# Editing a minibinder against an Actinomycetota polyketide cyclase/dehydrase

Target sequence: MHTKLTLRCETRSISVQAPPAAVLDLVADPRNLPRWAPGLGDSVHADGDDHWLIRNGTSTTRMIVRVAREQGTVDMLSADDPRLGAFTRVLPNGDGSEYQFSMLFPDSVPEPAVQEQLTVVEAELEAVRTLCEAAGSPGDVE

Starting binder: SKKEILEEMLKAVEEGDSERVRLLIEELEKLPGEEVDDEDIIMLYFLVFNGMNGPNKRFMKEYIKSLLQ

Co-folded model of the target and the binder:
Amino acid sequence: MHTKLTLRCETRSISVQAPPAAVLDLVADPRNLPRWAPGLGDSVHADGDDHWLIRNGTSTTRMIVRVAREQGTVDMLSADDPRLGAFTRVLPNGDGSEYQFSMLFPDSVPEPAVQEQLTVVEAELEAVRTLCEAAGSPGDVE
Amino acid sequence: SKKEILEEMLKAVEEGDSERVRLLIEELEKLPGEEVDDEDIIMLYFLVFNGMNGPNKRFMKEYIKSLLQ
Repeated sequence: MHTKLTLRCETRSISVQAPPAAVLDLVADPRNLPRWAPGLGDSVHADGDDHWLIRNGTSTTRMIVRVAREQGTVDMLSADDPRLGAFTRVLPNGDGSEYQFSMLFPDSVPEPAVQEQLTVVEAELEAVRTLCEAAGSPGDVE
Repeated sequence: SKKEILEEMLKAVEEGDSERVRLLIEELEKLPGEEVDDEDIIMLYFLVFNGMNGPNKRFMKEYIKSLLQ
């Protein structure tokens, strides 16, 4: 047994062909979570201040959502233990955006479980891209 | 007791009742430190936040069963 100061961090990111404000408009509002993170839940309710309840069947996730738009950050943390959650940032990438999503995993999480969670994260990032690019897509083919 | 709490927790996970799981984790935290490791508590909070409705539910059940050993 050893004492570590850190947990395992995994970061995934995606380039989005939309300006940072458009990405922030989507991801900074927890009411949009069912649109890009449906596995988390299908209904979202404010619970005072920065606290939110996300329901999926009989399951409820209690989340703290902290937004700093000037810095481009949106933290989506466990209300039960705010050391846990997702730390995200929207960066300018040329005239578009890069959306970065970092998660912290306790050491005891086995590798297959980490990989399954990261597969979910990658699908969520793809949904963010699709939603933001569809909204700002004035001309496509031809 | 630790065993009784963990057995109830496993049932709550099977039922998808995240609120009851969270309350049971709080009960575990009240036990003397020799019975429950801080790392076990952090792991359980991680699992209730991330695992109840996703691909990790299987791992969550396995983890709780391992604590019953």

Every structure and outcome here was computed, and none comes from a binding measurement.

## Round 1: D17N, N50T and M52H

With D17N and M52H in loops and N50T in helix 3, predicted binding was essentially unchanged. Binder D17 had only grazed target T58, and N17 found no lasting partner. T50 rested against target Q117, H52 traded a faint contact with target S59 for packing on G39 and L40, and binder F46 picked up target M103. The new contacts brought no net benefit, so the starting design remained the parent.

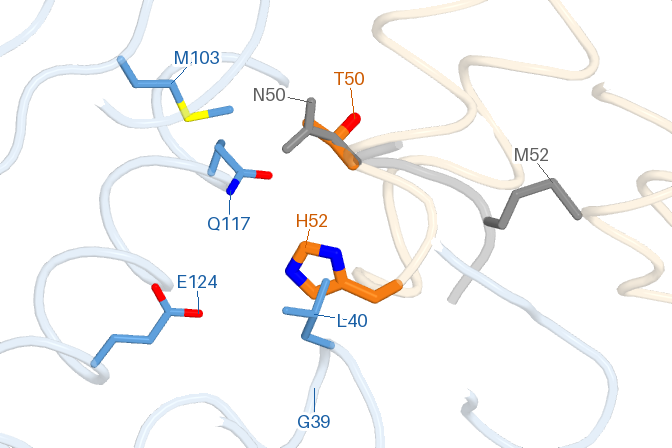
M52H and N50T near target G39, L40, M103 and Q117, with the old binder laid onto the new pose, old side chains in gray, new ones in orange and target residues in blue. In every panel, a dashed line is a polar contact in that particular model; the text goes by what most predictions agree on, which may be fewer bonds.

## Round 2: F46L

F46L, in helix 3, came out far behind in the prediction and was dropped. The parent's phenylalanine had lain against target L84, F105, P106 and V109, whereas the leucine variant could not be placed with confidence. Leucine is also hydrophobic, so this nonpolar patch probably needs the size and flat face of an aromatic ring.

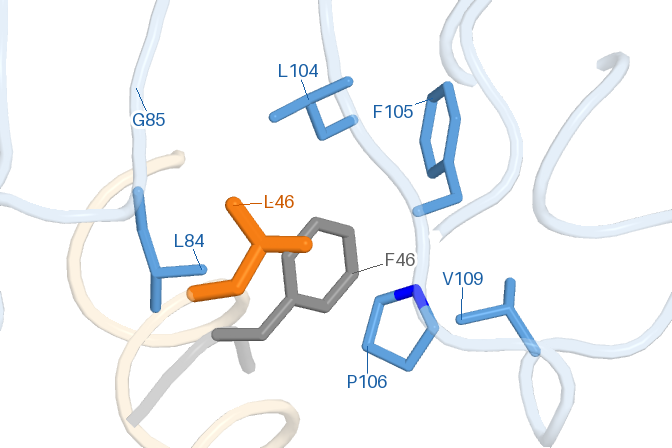
F46L with target L84, F105, P106 and V109.

## Round 3: F46M, F49L and N56D

Combining F46M and F49L in helix 3 with N56D in helix 4 made the design much less likely to bind, by the model. No reliable complex emerged, and the parent stayed. Besides the ring at 46, the edits removed binder F49's ring from target T61, M63, L77, S78 and G85, and put a charge where binder N56 had hydrogen-bonded to target Q117. Any of these could have contributed.

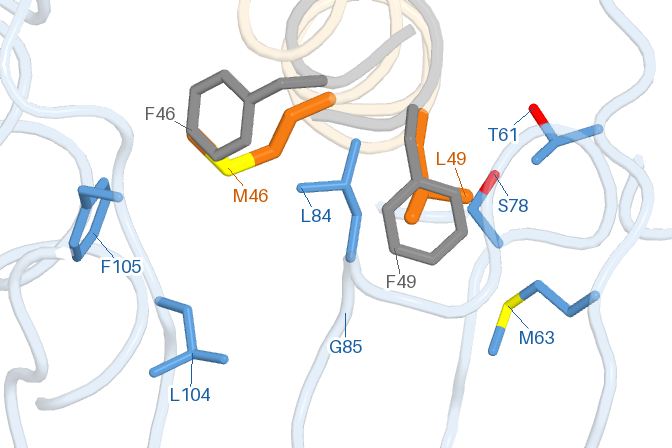
F46M and F49L with target T61, M63, S78, L84 and F105.

## Round 4: E15D

E15D in helix 1 left predicted affinity about where it was, and was not kept. Binder E15 had hydrogen-bonded to target T58 through its backbone, while the shorter D15 only brushed that residue. The bond apparently contributed little.

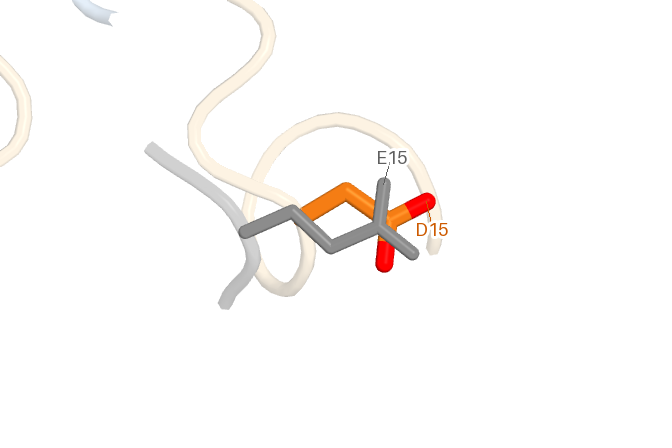
E15D, with no target residue close enough to be drawn.

## Round 5: Y45W

The helix 3 edit Y45W was predicted to bind more tightly and became the parent. Both tyrosine and tryptophan packed against target D80 and D81, so the partners alone do not explain the gain. The larger indole may have covered the same surface more fully.

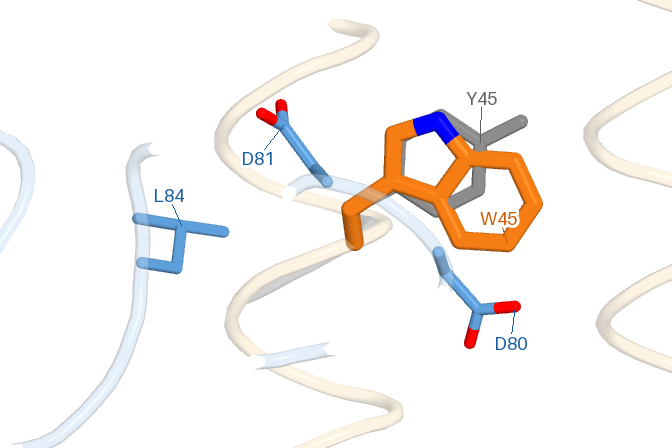
Y45W with target D80, D81 and L84.

## Round 6: E15A, F46Y and Y63W

Predicted binding held level with E15A in helix 1, F46Y in helix 3 and Y63W in helix 4, so the parent was retained. Binder A15 barely reached target T58, and position 63 skimmed target S108 with either ring. Y46 lost target L84 but kept F105, P106 and V109. Its tolerance here, unlike leucine's, supports an aromatic requirement at 46, though the accompanying edits could have masked a small effect.

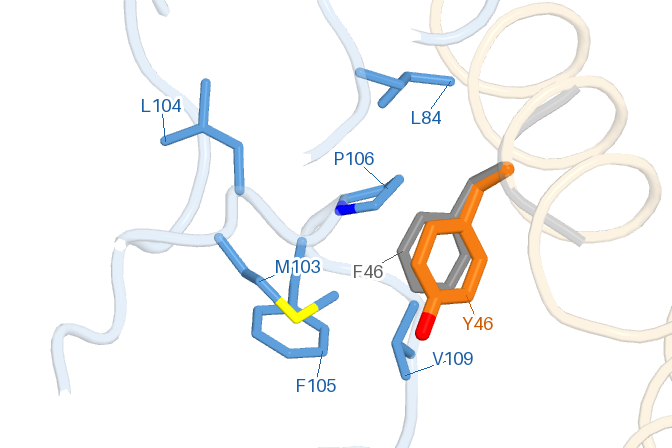
F46Y with target L84, F105, P106 and V109.

## Round 7: I42V

Shortening the helix 3 side chain with I42V made no appreciable difference to predicted binding, and the parent stayed. Isoleucine had packed on target L7, R83 and L84, while valine held only L84. A smaller branched hydrophobic residue seemed to be enough here.

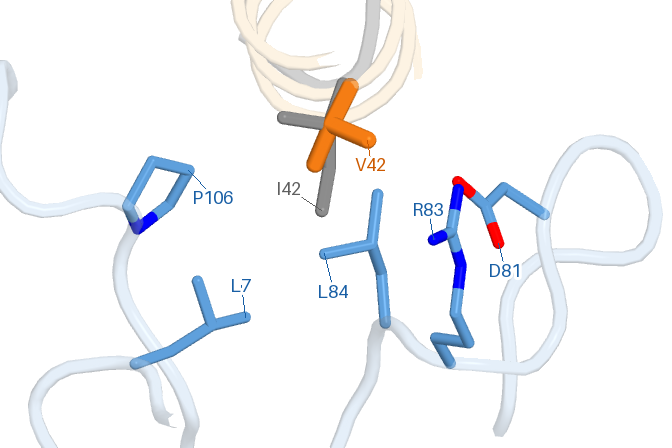
I42V with target L7, R83, L84 and P106.

## Round 8: F59Y

F59Y, in helix 4, came out level with the parent in the prediction and was set aside. The ring moved from target P110 to A113 and E116, forming a hydrogen bond with E116, and binder N53 gained one to the backbone of target N56. Exposed hydrogen bonds often add little because they replace bonds to water, which may have been the case here.

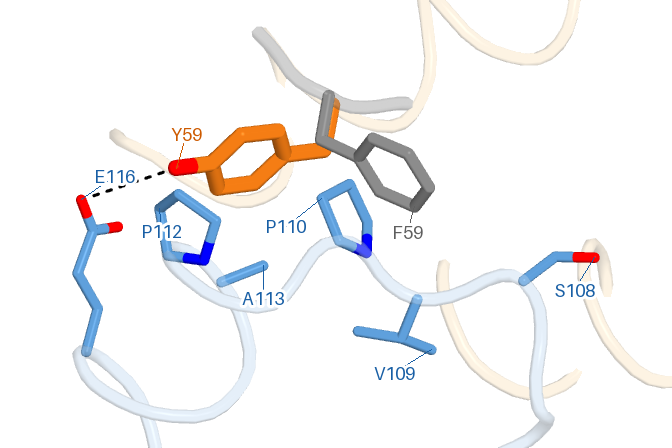
F59Y with target P110, A113 and E116.

## Round 9: V48F, N50Q and F59L

Predicted affinity increased with V48F and N50Q in helix 3 and F59L in helix 4, and all three were carried forward. Binder V48 had hardly reached target D80, whereas F48 packed on target T61. The longer Q50 turned a glancing contact with target Q117 into a hydrogen bond, and L59 kept the packing on target P110.

Elsewhere, binder D38 gained a salt bridge to target R83, M52 a backbone hydrogen bond to target S59, and E26 approached the like-charged target D80. Binder G16 lost its bond to target T58, and R22 loosened from target T60 and R62. With so much shifting, no single edit could take the credit.

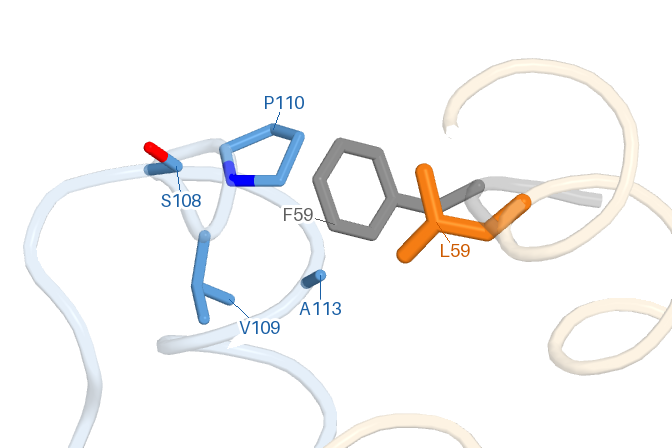
F59L with target S108, V109, P110 and A113.

## Round 10: I42E

With I42E in helix 3, predicted binding was sharply reduced, and the edit was discarded. Glutamate hydrogen-bonded to target H2 and still packed on L7 and P106, but gave up isoleucine's contacts with R83 and L84. Binder D38 also lost its salt bridge to target R83. Since valine had been tolerated, the likely problem was the cost of pulling a charge out of water into a largely nonpolar site.

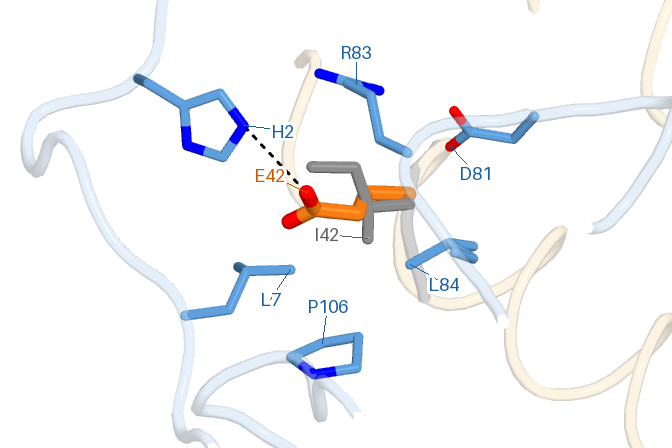
I42E with target H2, L7, R83, L84 and P106.

## Round 11: G16I

G16I, in the loop after helix 1, came out ahead in the prediction and became the parent. Glycine had made no stable contact, while isoleucine packed against target T58 and S59, and binder S18 added packing on target T60. Supplying a side chain plausibly helped this end of the binder settle against the target.

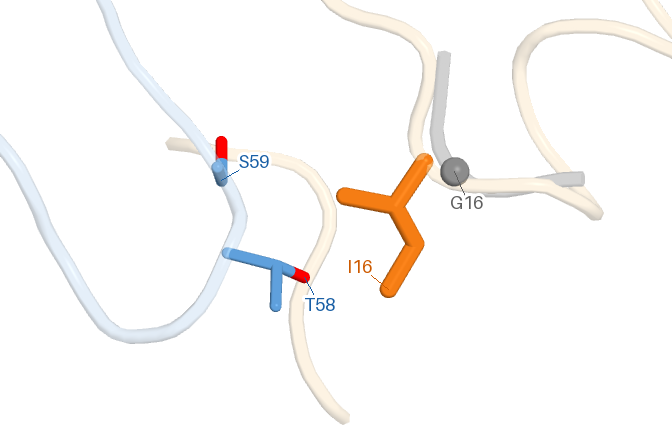
G16I with target T58 and S59.

## Round 12: R22Y

The design carrying R22Y in helix 2 was predicted to bind far more weakly and was not kept. Arginine had packed on target R62 and D80, despite sharing R62's charge. Tyrosine kept both partners and hydrogen-bonded to R62, but binder F48 left target T61 and E26 moved away from target D80. These contacts do not readily explain so large a drop. A positive charge beside D80 may have mattered more than the repulsion from R62.

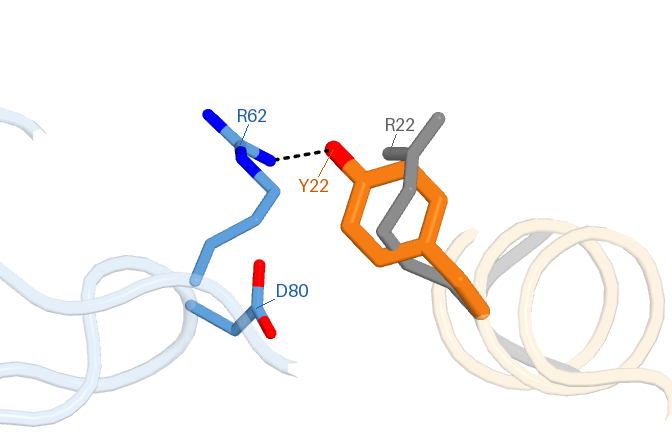
R22Y with target R62 and D80.

## Round 13: S18E, I42V and M60F

Together, S18E in helix 2, I42V in helix 3 and M60F in helix 4 improved predicted binding, giving a new parent. E18 kept serine's hydrogen bond to the backbone of target T60 and reached S59 for packing and another hydrogen bond. V42 held target L7, R83, L84 and P106 and added L5, while position 60 had no consistent target contact before or after.

Binder E39 gained target L5, and F49 took over target T61 from F48, but I16 lost its packing. Because I42V had been neutral in an earlier parent, E18 is a plausible contributor, although it was never tested alone.

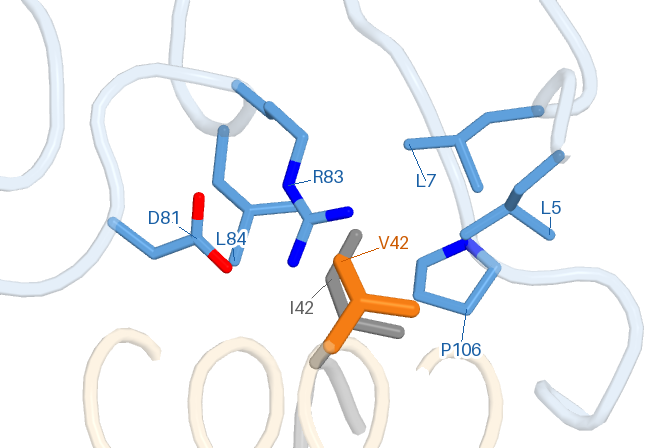
I42V with target L5, L7, R83, L84 and P106.

## Round 14: D38N

Predicted affinity decreased with D38N in helix 3, so the parent stood. Aspartate had packed on target L5 and formed a salt bridge with R83, whereas asparagine only hydrogen-bonded to R83. Binder E39 and V42 also lost target L5, and V42 lost L7, although F48 gained target D80 and F49 gained L77. The two side chains are nearly the same shape, which points to the charge as what held this edge in place.

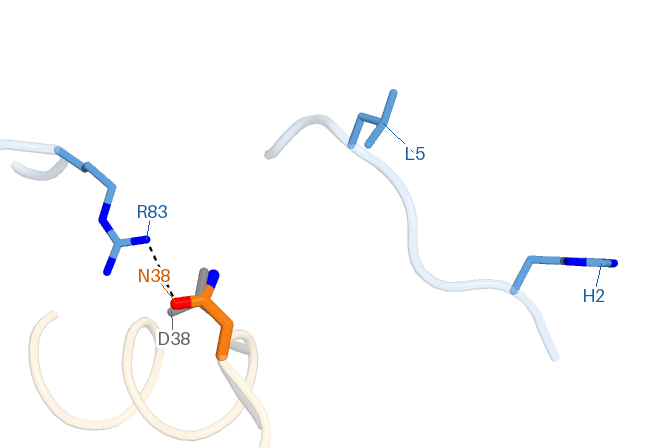
D38N with target H2, L5 and R83.

## Round 15: F49H

F49H, also in helix 3, fell behind the parent in the prediction and was dropped. Phenylalanine had packed on target T61, M63 and S78. Histidine hydrogen-bonded to S78 and lay against S78 and D80, leaving T61 and M63. Binder F46 lost target L84, and E39 and V42 lost target L5. The smaller, polar ring apparently could not replace the hydrophobic packing.

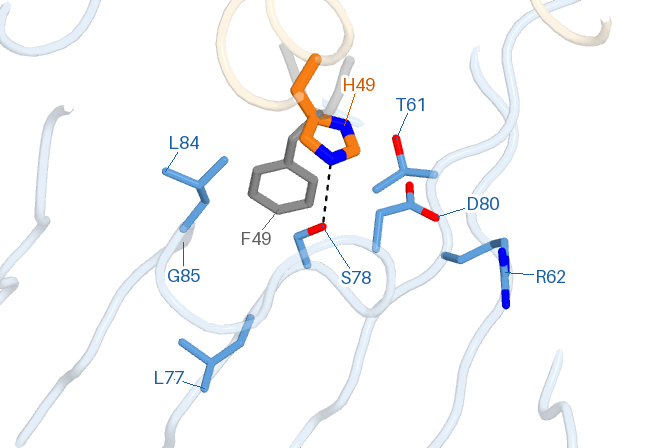
F49H with target T61, L77, S78 and D80.

## Round 16: E18V, R22M and V36Y

The model made binding much less likely for E18V and R22M in helix 2 combined with the loop edit V36Y. The variant had no dependable placement and was discarded. Valine lacked binder E18's polar side chain beside target S59, and methionine could not make R22's salt bridge to target D80. Binder V36 had only grazed target H2. The lost polar interactions are reasonable suspects, but the edits could not be separated.

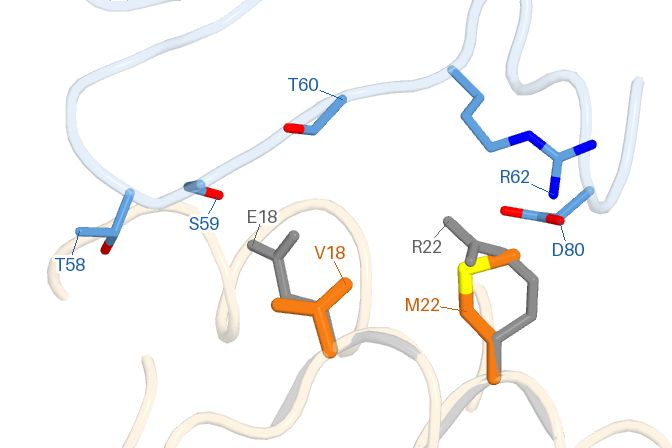
E18V and R22M near target S59, T60, R62 and D80, with the variant laid onto the parent's pose.

## Round 17: R22K, W45N and Q50T

R22K in helix 2, with W45N and Q50T in helix 3, lowered predicted affinity steeply. The complex could not be modelled convincingly, and the parent stayed. Lysine retained the charge of binder R22 but not its flat guanidinium group, asparagine removed the large ring from target D80 and D81, and threonine replaced the glutamine bonded to target Q117. T50 had been tolerated in round 1, which casts more suspicion on the other two edits without settling it.

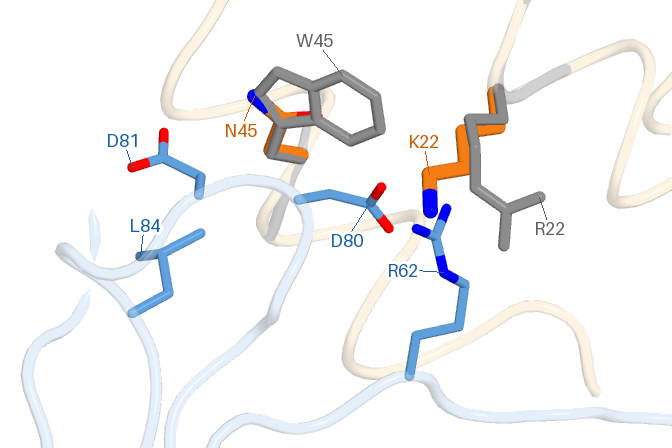
R22K and W45N near target R62, D80, D81 and L84, with the variant laid onto the parent's pose.

## Round 18: F49R

Predicted binding was greatly reduced by F49R in helix 3, and the edit was not kept. Phenylalanine's packing on target T61, M63 and S78 gave way to a complex too uncertain to interpret. A flexible, charged side chain probably suited this site even less than histidine had.

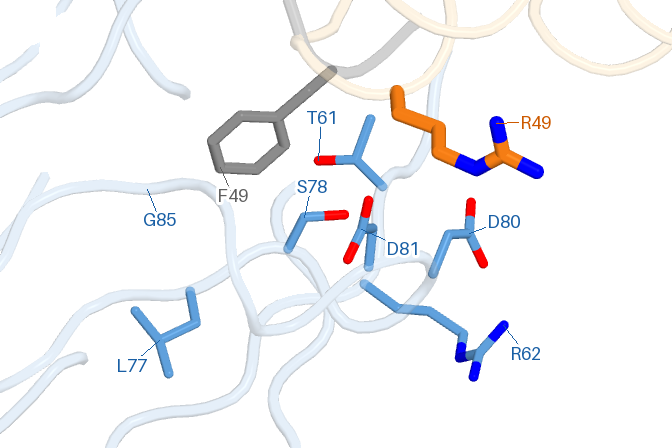
F49R with target T61, R62, L77, S78 and D80.

## Round 19: E18K, E39M and Q50N

With E18K in helix 2 and E39M and Q50N in helix 3, the design was predicted to bind more weakly, and the parent was retained. K18 kept the hydrogen bonds to target S59 and the T60 backbone but no longer packed on S59. Binder E39 had rested on target L5 near the like-charged D107, while M39 moved to L7, and V42 also lost L5. N50 still bonded to target Q117. Lost packing may explain the decline, though no edit was isolated.

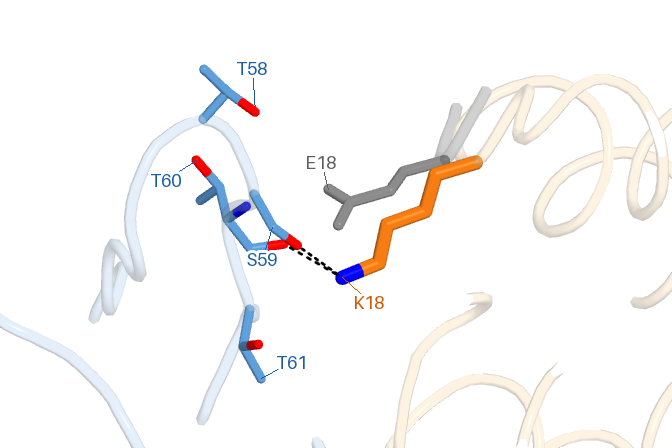
E18K with target T58, S59, T60 and T61.

## The final design and what the target wants

The best design was the parent from round 13, carrying G16I, S18E, I42V, Y45W, V48F, N50Q, F59L and M60F. It had a confidently modelled interface and was predicted to bind far more tightly than the start.

Final binder: SKKEILEEMLKAVEEIDEERVRLLIEELEKLPGEEVDDEDIVMLWFLFFQGMNGPNKRLFKEYIKSLLQ

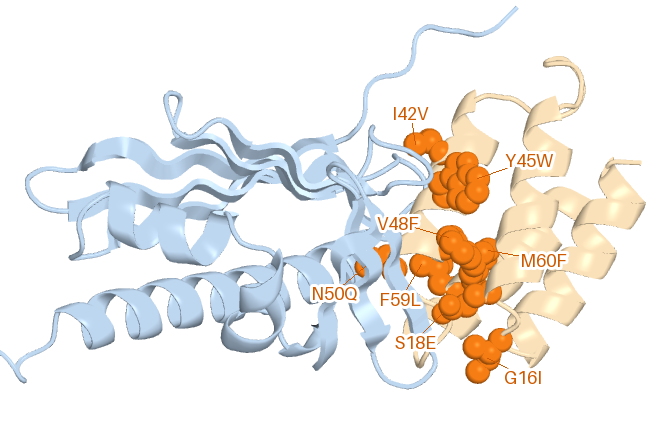
The whole final complex, with the target in pale blue, the binder in pale orange and side chains that differ from the start as orange spheres.

The predictions favor a binder whose helix 3 carries the interface with aromatic and hydrophobic side chains. Position 46 wants an aromatic ring against target L84, F105, P106 and V109, and position 49 a phenylalanine against target T61, M63 and S78. Tryptophan is preferred to tyrosine at 45, over target D80 and D81. Valine or isoleucine suits 42, near target L7 and L84. Binder M43 also packed on target P106, S108 and V109, but was never varied.

Around that core, the predictions favor aspartate at binder 38 for target R83 and arginine at 22 for target D80. E18 beside target S59 and T60, and Q50 beside target Q117, were helpful only as parts of combined edits. Isoleucine at 16 helped on its own, though its contacts did not persist, while positions 15 and 59 tolerated change.

The changes to avoid, by these predictions, are removing the ring at 46, putting polar or charged residues at 49, placing an acid at 42, neutralizing D38 and replacing R22. A new hydrogen bond at 22, 42 or 49 did not make up for what the original side chain had provided.